Nanobody mutations at the surface of an Omnitrophica sulfurtransferase

The nanobody covers a patch of an Omnitrophica bacterium sulfurtransferase where a helix ends, a loop leads into a strand, and a neighbouring loop presents a proline and a glycine. The patch offers nonpolar side chains and accessible backbone, with charged residues alongside. Every structure and every effect on binding described here is predicted by computation rather than measured.

Target sequence: MPKSFKEFVQEARESGIPEIDAKTLKEKMERGDRFVLIDVRDTEDRENGTIPGAIHLSKGKLELKIADEISDPKEEIVLHCGGGSRSLLAAKSLREMGYENVTSLAGGYRGWKELQ

Starting nanobody: QVQLVESGGGVVQTGDSLMLSCTVSGHIDSNSLMGWFRQTPRKQREFVAAIMTIGGYTIYGNSVKGRFTVSRDNAKNMVYLRMNSLKPEDTAVYFCAVRNRIIRFSLAAEEFDYWGQGTQVTVSS

Modelled complex:
């Protein structure tokens, strides 16, 4: 039987991908941390709003395009999607590619929007 | 090329308000950061405030939070800094700055691409 999406995401979480919440992301921005914020949602999802300062690399193109934007493996990267599941998978994928400092935004864009 | 011109500086008394303006000419990417830094002699430029071109999200330095307000007029291509409850410690040259097309978030002065000439604000006790 194929693994469920829920199981797959839980394995990514258990593999040690760090997560931050929207409050922590807001604090990082307010104190001026240097980091890249990547929105992995599909283009259509962005029509109803984005997190300020995020660059867009959809999950389907992330691994293909990431090196064009970010060549330093030590760059701090925060990934987000709508709710935090796809970005966990994306963070694990980038770690496997050799990016050393990748974090997923728990709660995604929806959690960010609720905090505002 | 982007050009920035500040105006509105001057000499004021402690407790006064003042508004700085920055005229922005040239192409600004939709995902950009516009803001204000200040500098006193013998110190590095200090971040004051910024506004994102997308969504109007604002960020303030701790020393000015609650007293200063950054805003933008897209139609006139202007950025403003309203400074209330001014203190002698706010005395500095104020610079408008733009980070055109954000790849990474940062409030460090060296990450900003374009700078104005600066305008002096002096707050007397």
């Amino acid at each position: 039987m194929p693994k469920s999406f829920k199981e797959f995401v839980q394995e990514a979480r258990e593999s040690g991908i760090p997560e931050i919440d929207a409050k922590t992301l807001k604090e990082k921005m307010e104190r001026g941390d240097r980091f890249v914020l990547i929105d992995v949602r599909d283009t259509e999802d962005r029509e109803n709003g984005t997190i300020p300062g995020a660059i867009h690399l959809s999950k389907g193109k992330l691994e293909l395009k990431i090196a064009d934007e970010i060549s330093d493996p030590k760059e701090e990267i925060v990934l987000h999607c709508g709710g935090g599941s796809r970005s966990l998978l994306a963070a694990k994928s980038l770690r496997e590619m050799g990016y050393e400092n990748v974090t997923s935004l728990a709660g995604g864009y929806r959690g960010w929007k609720e905090l505002q | 090329q982007v050009q920035l011109v500040e105006s509105g500086g001057g000499v004021v008394q402690t407790g006064d308000s003042l508004m700085l303006s920055c005229t922005v000419s040239g192409h600004i990417d939709s995902n950009s950061l516009m803001g204000w830094f200040r500098q006193t002699p013998r110190k590095q430029r200090e971040f004051v405030a910024a506004i994102m071109t997308i969504g109007g999200y604002t960020i303030y330095g701790n020393s000015v939070k609650g007293r200063f307000t950054v805003s933008r007029d897209n139609a006139k291509n202007m950025v403003y800094l309203r400074m209330n409850s001014l203190k002698p410690e706010d005395t500095a040259v104020y610079f408008c700055a733009v980070r055109n097309r954000i790849i990474r978030f940062s409030l460090a002065a060296e990450e900003f691409d374009y700078w104005g000439q600066g305008t002096q604000v002096t707050v007397s006790s």

Numbering is sequential along each chain and follows no antibody scheme. In the starting model, Phe105 of the binder's CDR3 lies against target Met29, Gly32 and Phe35, hydrogen bonding to the last backbone to backbone. Binder Arg104 forms a salt bridge with target Glu75, and binder Glu111 with target Arg34. From CDR2, Met52 and Tyr57 rest on target Pro52, while Asn31 of CDR1 hydrogen bonds to the backbone of target Ala54. All mutations are in the binder, and each mutant is built on and compared with the best design so far, the incumbent.

With I54V, in CDR2, the modelled interface improves. Isoleucine only grazes target Thr50, and the shorter valine grazes Thr50 and Pro52. Elsewhere, binder Arg101 gains a salt bridge with target Glu69, while binder Ile59 eases off target Glu30. The benefit may therefore come from a small shift in how the nanobody sits. This mutant becomes the incumbent.

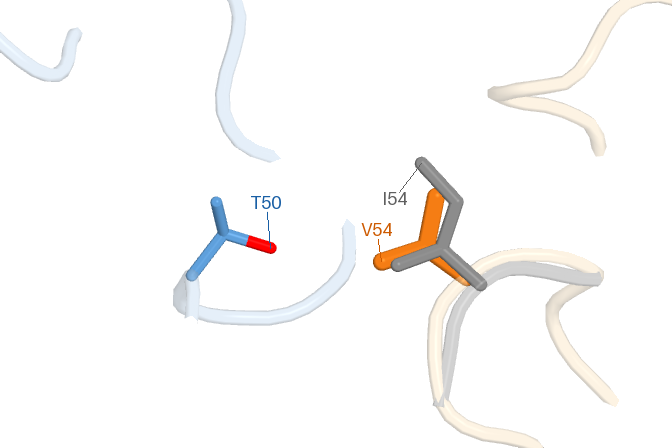
I54V beside target Thr50, with the old side chain in gray, the new one in orange and the target in blue. Dashes in these pictures mark polar contacts in a single prediction; the text counts only contacts that most of the models share.

T58P is predicted to be harmless, but brings no gain and is not kept. Neither threonine nor proline at this CDR2 position holds a contact with the target. Binder Ile59 returns to target Glu30, to no evident net benefit.

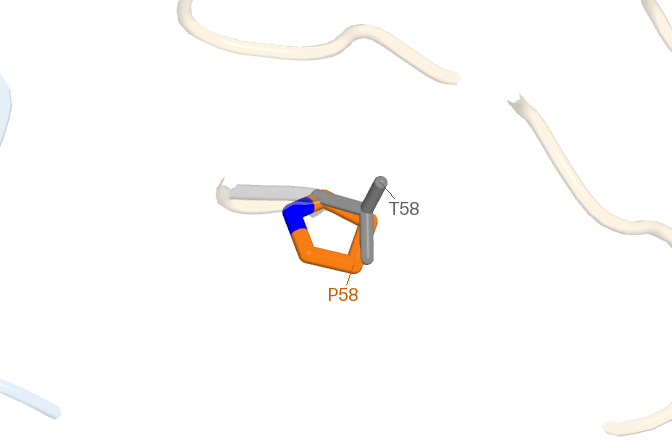
T58P, with no target residue near enough to draw.

A109P, in CDR3, leaves the modelled interface about as it was. Both residues stay clear of lasting contact with the target, and binder Ile59 again settles against target Glu30. Proline restricts the backbone, which this part of the loop seems to accept. The incumbent stands.

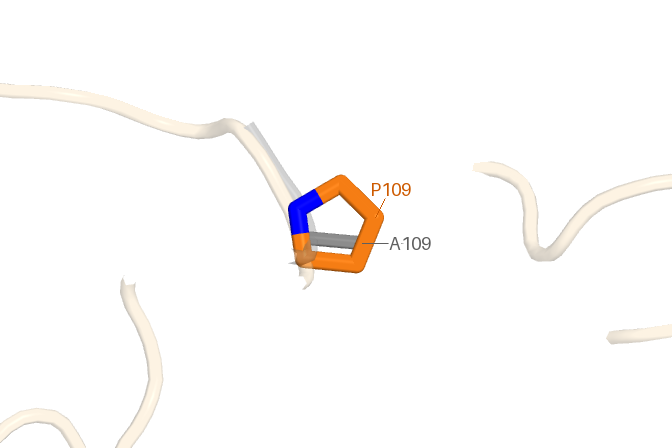
A109P, with no target residue within drawing range.

L107T is predicted to be very damaging and is discarded. This CDR3 leucine lies against target Gly32, which threonine scarcely reaches, and binder Asn31 loses its hydrogen bond to target Ala54. Glycine has no side chain to meet a partner halfway, so a short, polar residue probably covers it poorly.

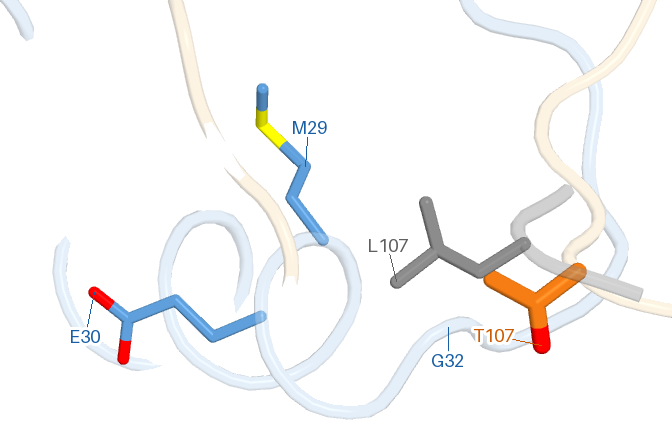
L107T near target Met29, Glu30 and Gly32.

The modelled interface deteriorates with I59Y, so CDR2 keeps its isoleucine. Tyrosine presses against Met29 and Glu30 of the target helix, which isoleucine only brushes. However, binder Met52 comes off target Gly53, binder Tyr57 comes off target Met29, and binder Arg101 loses its salt bridge to target Glu69. The larger ring seems to win its contacts at the expense of other residues.

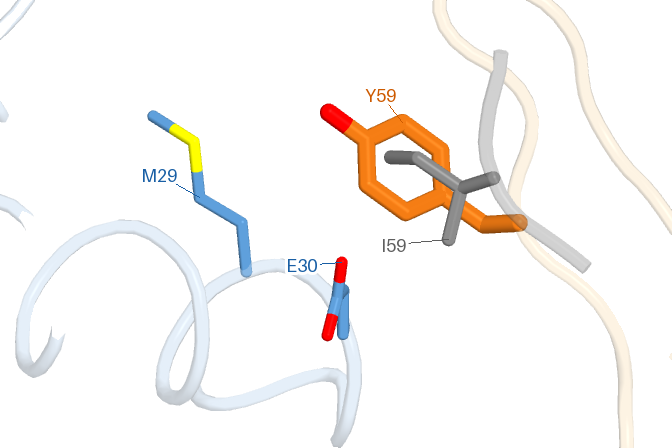
I59Y beside target Met29 and Glu30.

Together, M52L, G55D and R99K are predicted to be advantageous, and all are carried forward. In CDR2, methionine touches target Met29, Pro52 and Gly53, whereas leucine keeps only Pro52. Binder Asp55 also meets that proline, where glycine had no stable contact. In CDR3, neither Arg99 nor Lys99 engages the target. Binder Val54 now sits against target Pro52, and binder Ile59 against target Glu30. A closer fit around the proline ring is a plausible explanation, though no single mutation can be credited.

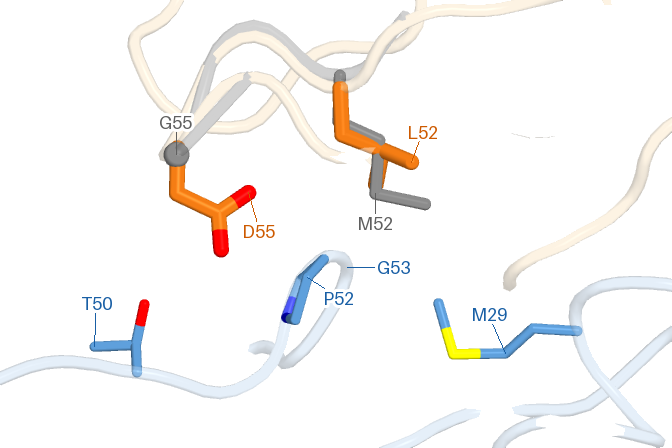
M52L and G55D with target Met29, Thr50, Pro52 and Gly53.

F105V is predicted to be severely harmful and is dropped. The incumbent's CDR3 phenylalanine lies against target Met29 and Phe35 and pairs with the Phe35 backbone. The valine mutant cannot be placed on the target with confidence, so its contacts cannot be read. An aromatic ring suits methionine and phenylalanine neighbours, and valine is presumably too small to replace it.

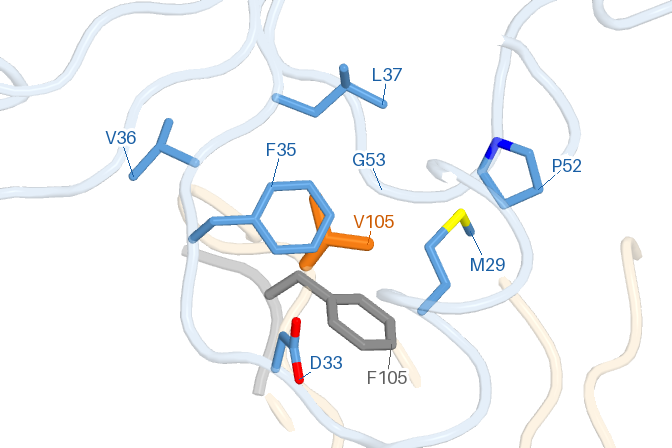
F105V among target residues including Met29, Phe35, Leu37 and Pro52.

With I102P, also in CDR3, the modelled interface deteriorates sharply. Isoleucine rests on target Gly53, while proline merely skims target Ile55. Binder Phe105 picks up target Leu37 and Gly53, but binder Val54 leaves target Pro52, and hydrogen bonds are lost from binder Asn31 to target Ala54 and from binder Tyr57 to target Glu30. Proline may reshape the loop enough to disturb the other CDRs. The incumbent is retained.

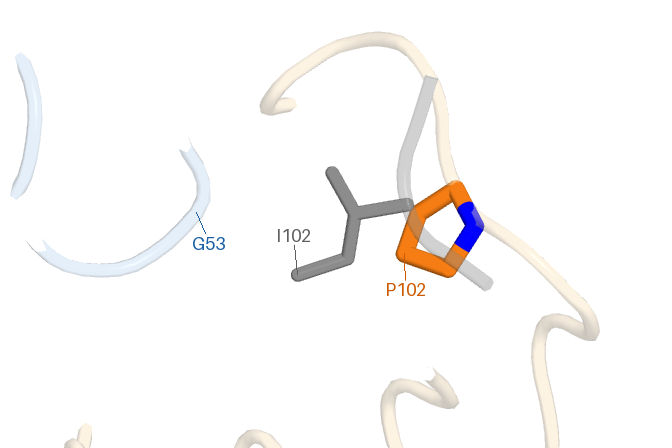
I102P next to target Gly53.

A109P, tried on the present incumbent, is predicted to be tolerated without improving it. Neither alanine nor proline has a steady partner on the target, and the mutation is left behind.

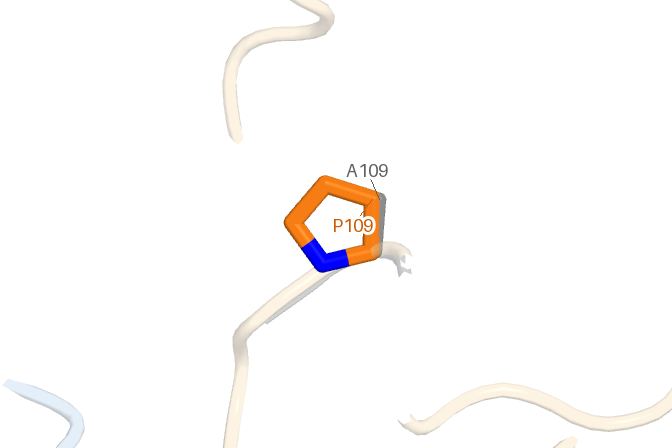
A109P, with no target residue close enough to appear.

F105I is predicted to be highly damaging, and phenylalanine stays. Isoleucine preserves the backbone hydrogen bond to target Phe35 and touches Phe35, Leu37 and Gly53, but gives up Met29. Binder Asn31 loses its bond to target Ala54, and binder Val54 its contact with target Pro52. Taken with the valine result, this suggests that a smaller, beta-branched hydrophobic residue cannot supply the ring's reach and shape, even when the backbone pairing survives.

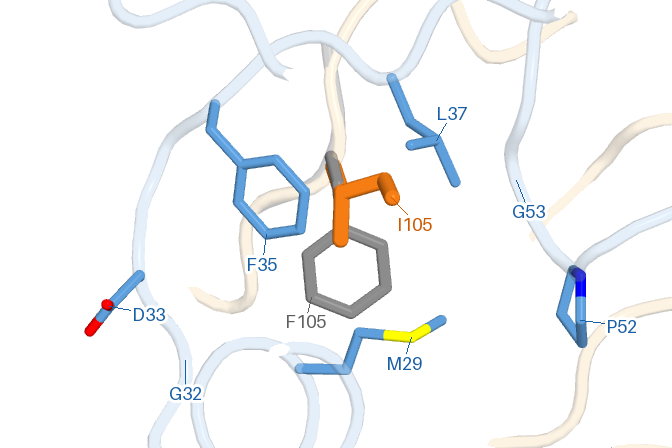
F105I among target residues including Met29, Phe35, Leu37 and Gly53.

L33I, in CDR1, is predicted to be helpful and joins the incumbent. Neither leucine nor isoleucine makes a persistent contact with the target, so the contacts do not explain the gain.

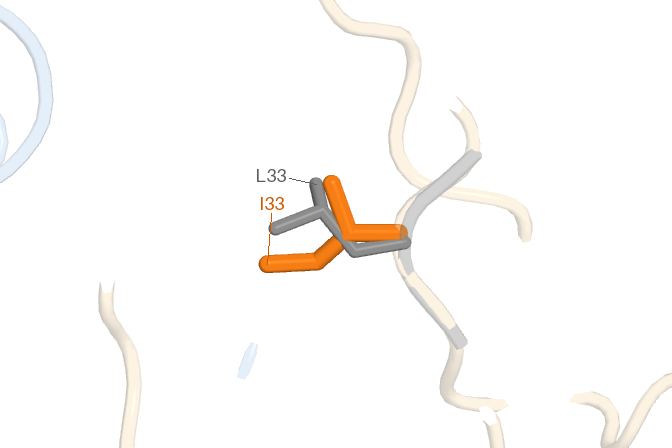
L33I, with no target residue near enough to show.

Combining N31S, L52F and L107I makes the modelled interface deteriorate badly, and none is kept. Binder Ser31 lacks asparagine's hydrogen bond to the target Ala54 backbone, perhaps because it is too short. Binder Phe52 adds target Gly53 to leucine's contact with Pro52, and binder Ile107 still covers target Gly32. Meanwhile, binder Tyr57 loses hydrogen bonds to target Lys26 and Glu30, and binder Arg104 loses its packing against target Glu75. The lost hydrogen bonds may outweigh the added contact, but the blame cannot be divided among the mutations.

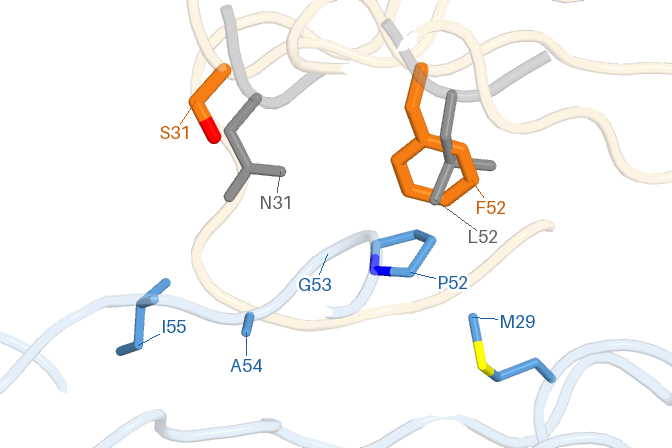
L52F and N31S with target Met29, Pro52, Gly53, Ala54 and Ile55.

On the incumbent carrying Ile33, A109P is once more predicted to be harmless, and no more than that. The position still has no stable target contact, and although binder Arg104 packs less closely against target Glu75, there is no clear cost. Alanine remains.

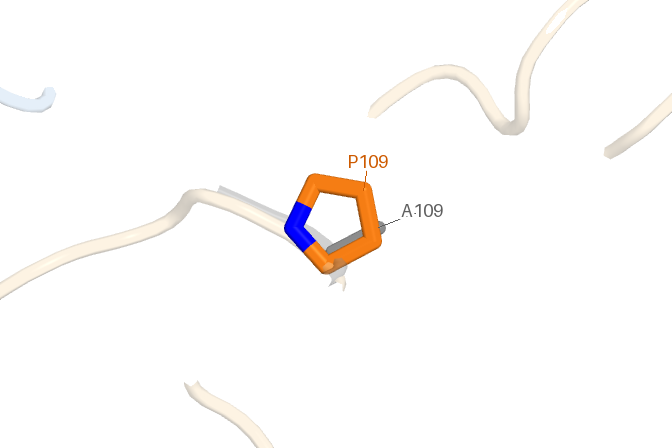
A109P, without any target residue in drawing range.

The combination of V54I, I102L and R104H is predicted to be harmful and is set aside. Binder Ile54 brushes target Gly53 as well as Thr50 and Pro52, and binder Leu102 keeps isoleucine's contact with Gly53. Like arginine, binder His104 lies against target Arg34, Val36 and Glu75. It avoids the like-charge pairing with Arg34 and hydrogen bonds to Arg34 and Glu75, but the Glu75 salt bridge is gone. That loss could matter, as could reversing the earlier I54V, and this mutant does not separate the effects.

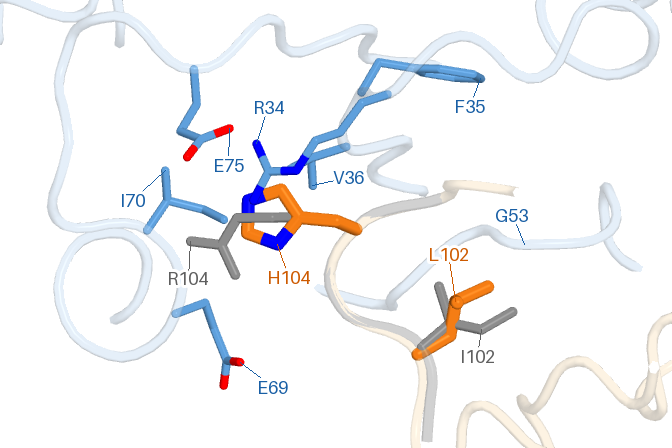
R104H and I102L with target residues including Arg34, Val36, Gly53 and Glu75.

With G56D, in CDR2, the modelled interface improves, and the mutant becomes the incumbent. Neither glycine nor aspartate holds a contact with the target, so no direct interaction accounts for the result.

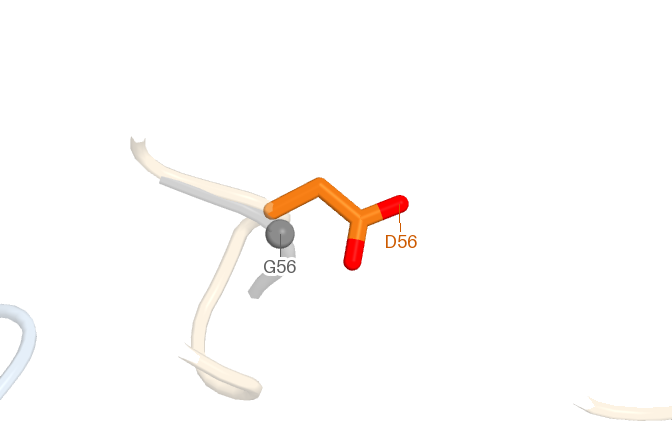
G56D, with no target residue close enough to draw.

This incumbent is the best design overall, carrying L33I, M52L, I54V, G55D, G56D and R99K. Its modelled interface is greatly improved over the start and is predicted with confidence.

Final nanobody: QVQLVESGGGVVQTGDSLMLSCTVSGHIDSNSIMGWFRQTPRKQREFVAAILTVDDYTIYGNSVKGRFTVSRDNAKNMVYLRMNSLKPEDTAVYFCAVKNRIIRFSLAAEEFDYWGQGTQVTVSS

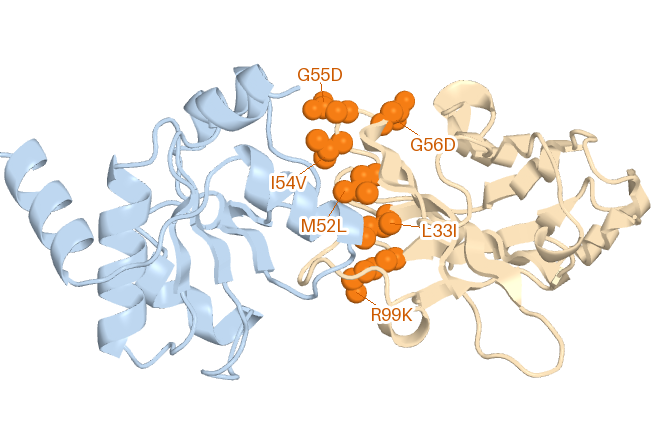
The final complex, with the target in pale blue, the binder in pale orange and the side chains that differ from the start as orange spheres.

Against this target, the predictions favor a CDR3 with an aromatic Phe105 lying on target Met29 and Phe35 and pairing with the Phe35 backbone. They also favor nonpolar side chains over the target's glycines, with binder Leu107 on Gly32 and binder Ile102 on Gly53. The best model keeps complementary charges, binder Arg104 for target Glu75 and binder Glu111 for target Arg34, and has binder Asn31 bonding to the backbone of target Gly53 and Ala54, although none of these is tested alone.

In CDR2, the favored arrangement gathers the aliphatic Leu52 and Val54 around target Pro52. Binder Tyr57 packs against target Met29, Pro52 and Trp112 and hydrogen bonds to Lys26 and Glu30, while binder Ile59 rests on the same target helix. Binder Ile33 and Asp56 are preferred despite having no steady contact. The predictions argue against smaller branched residues at binder position 105, threonine at 107, proline at 102 and a bulky tyrosine at 59, and more generally against gaining a local contact at the cost of those already made by the rest of the binder.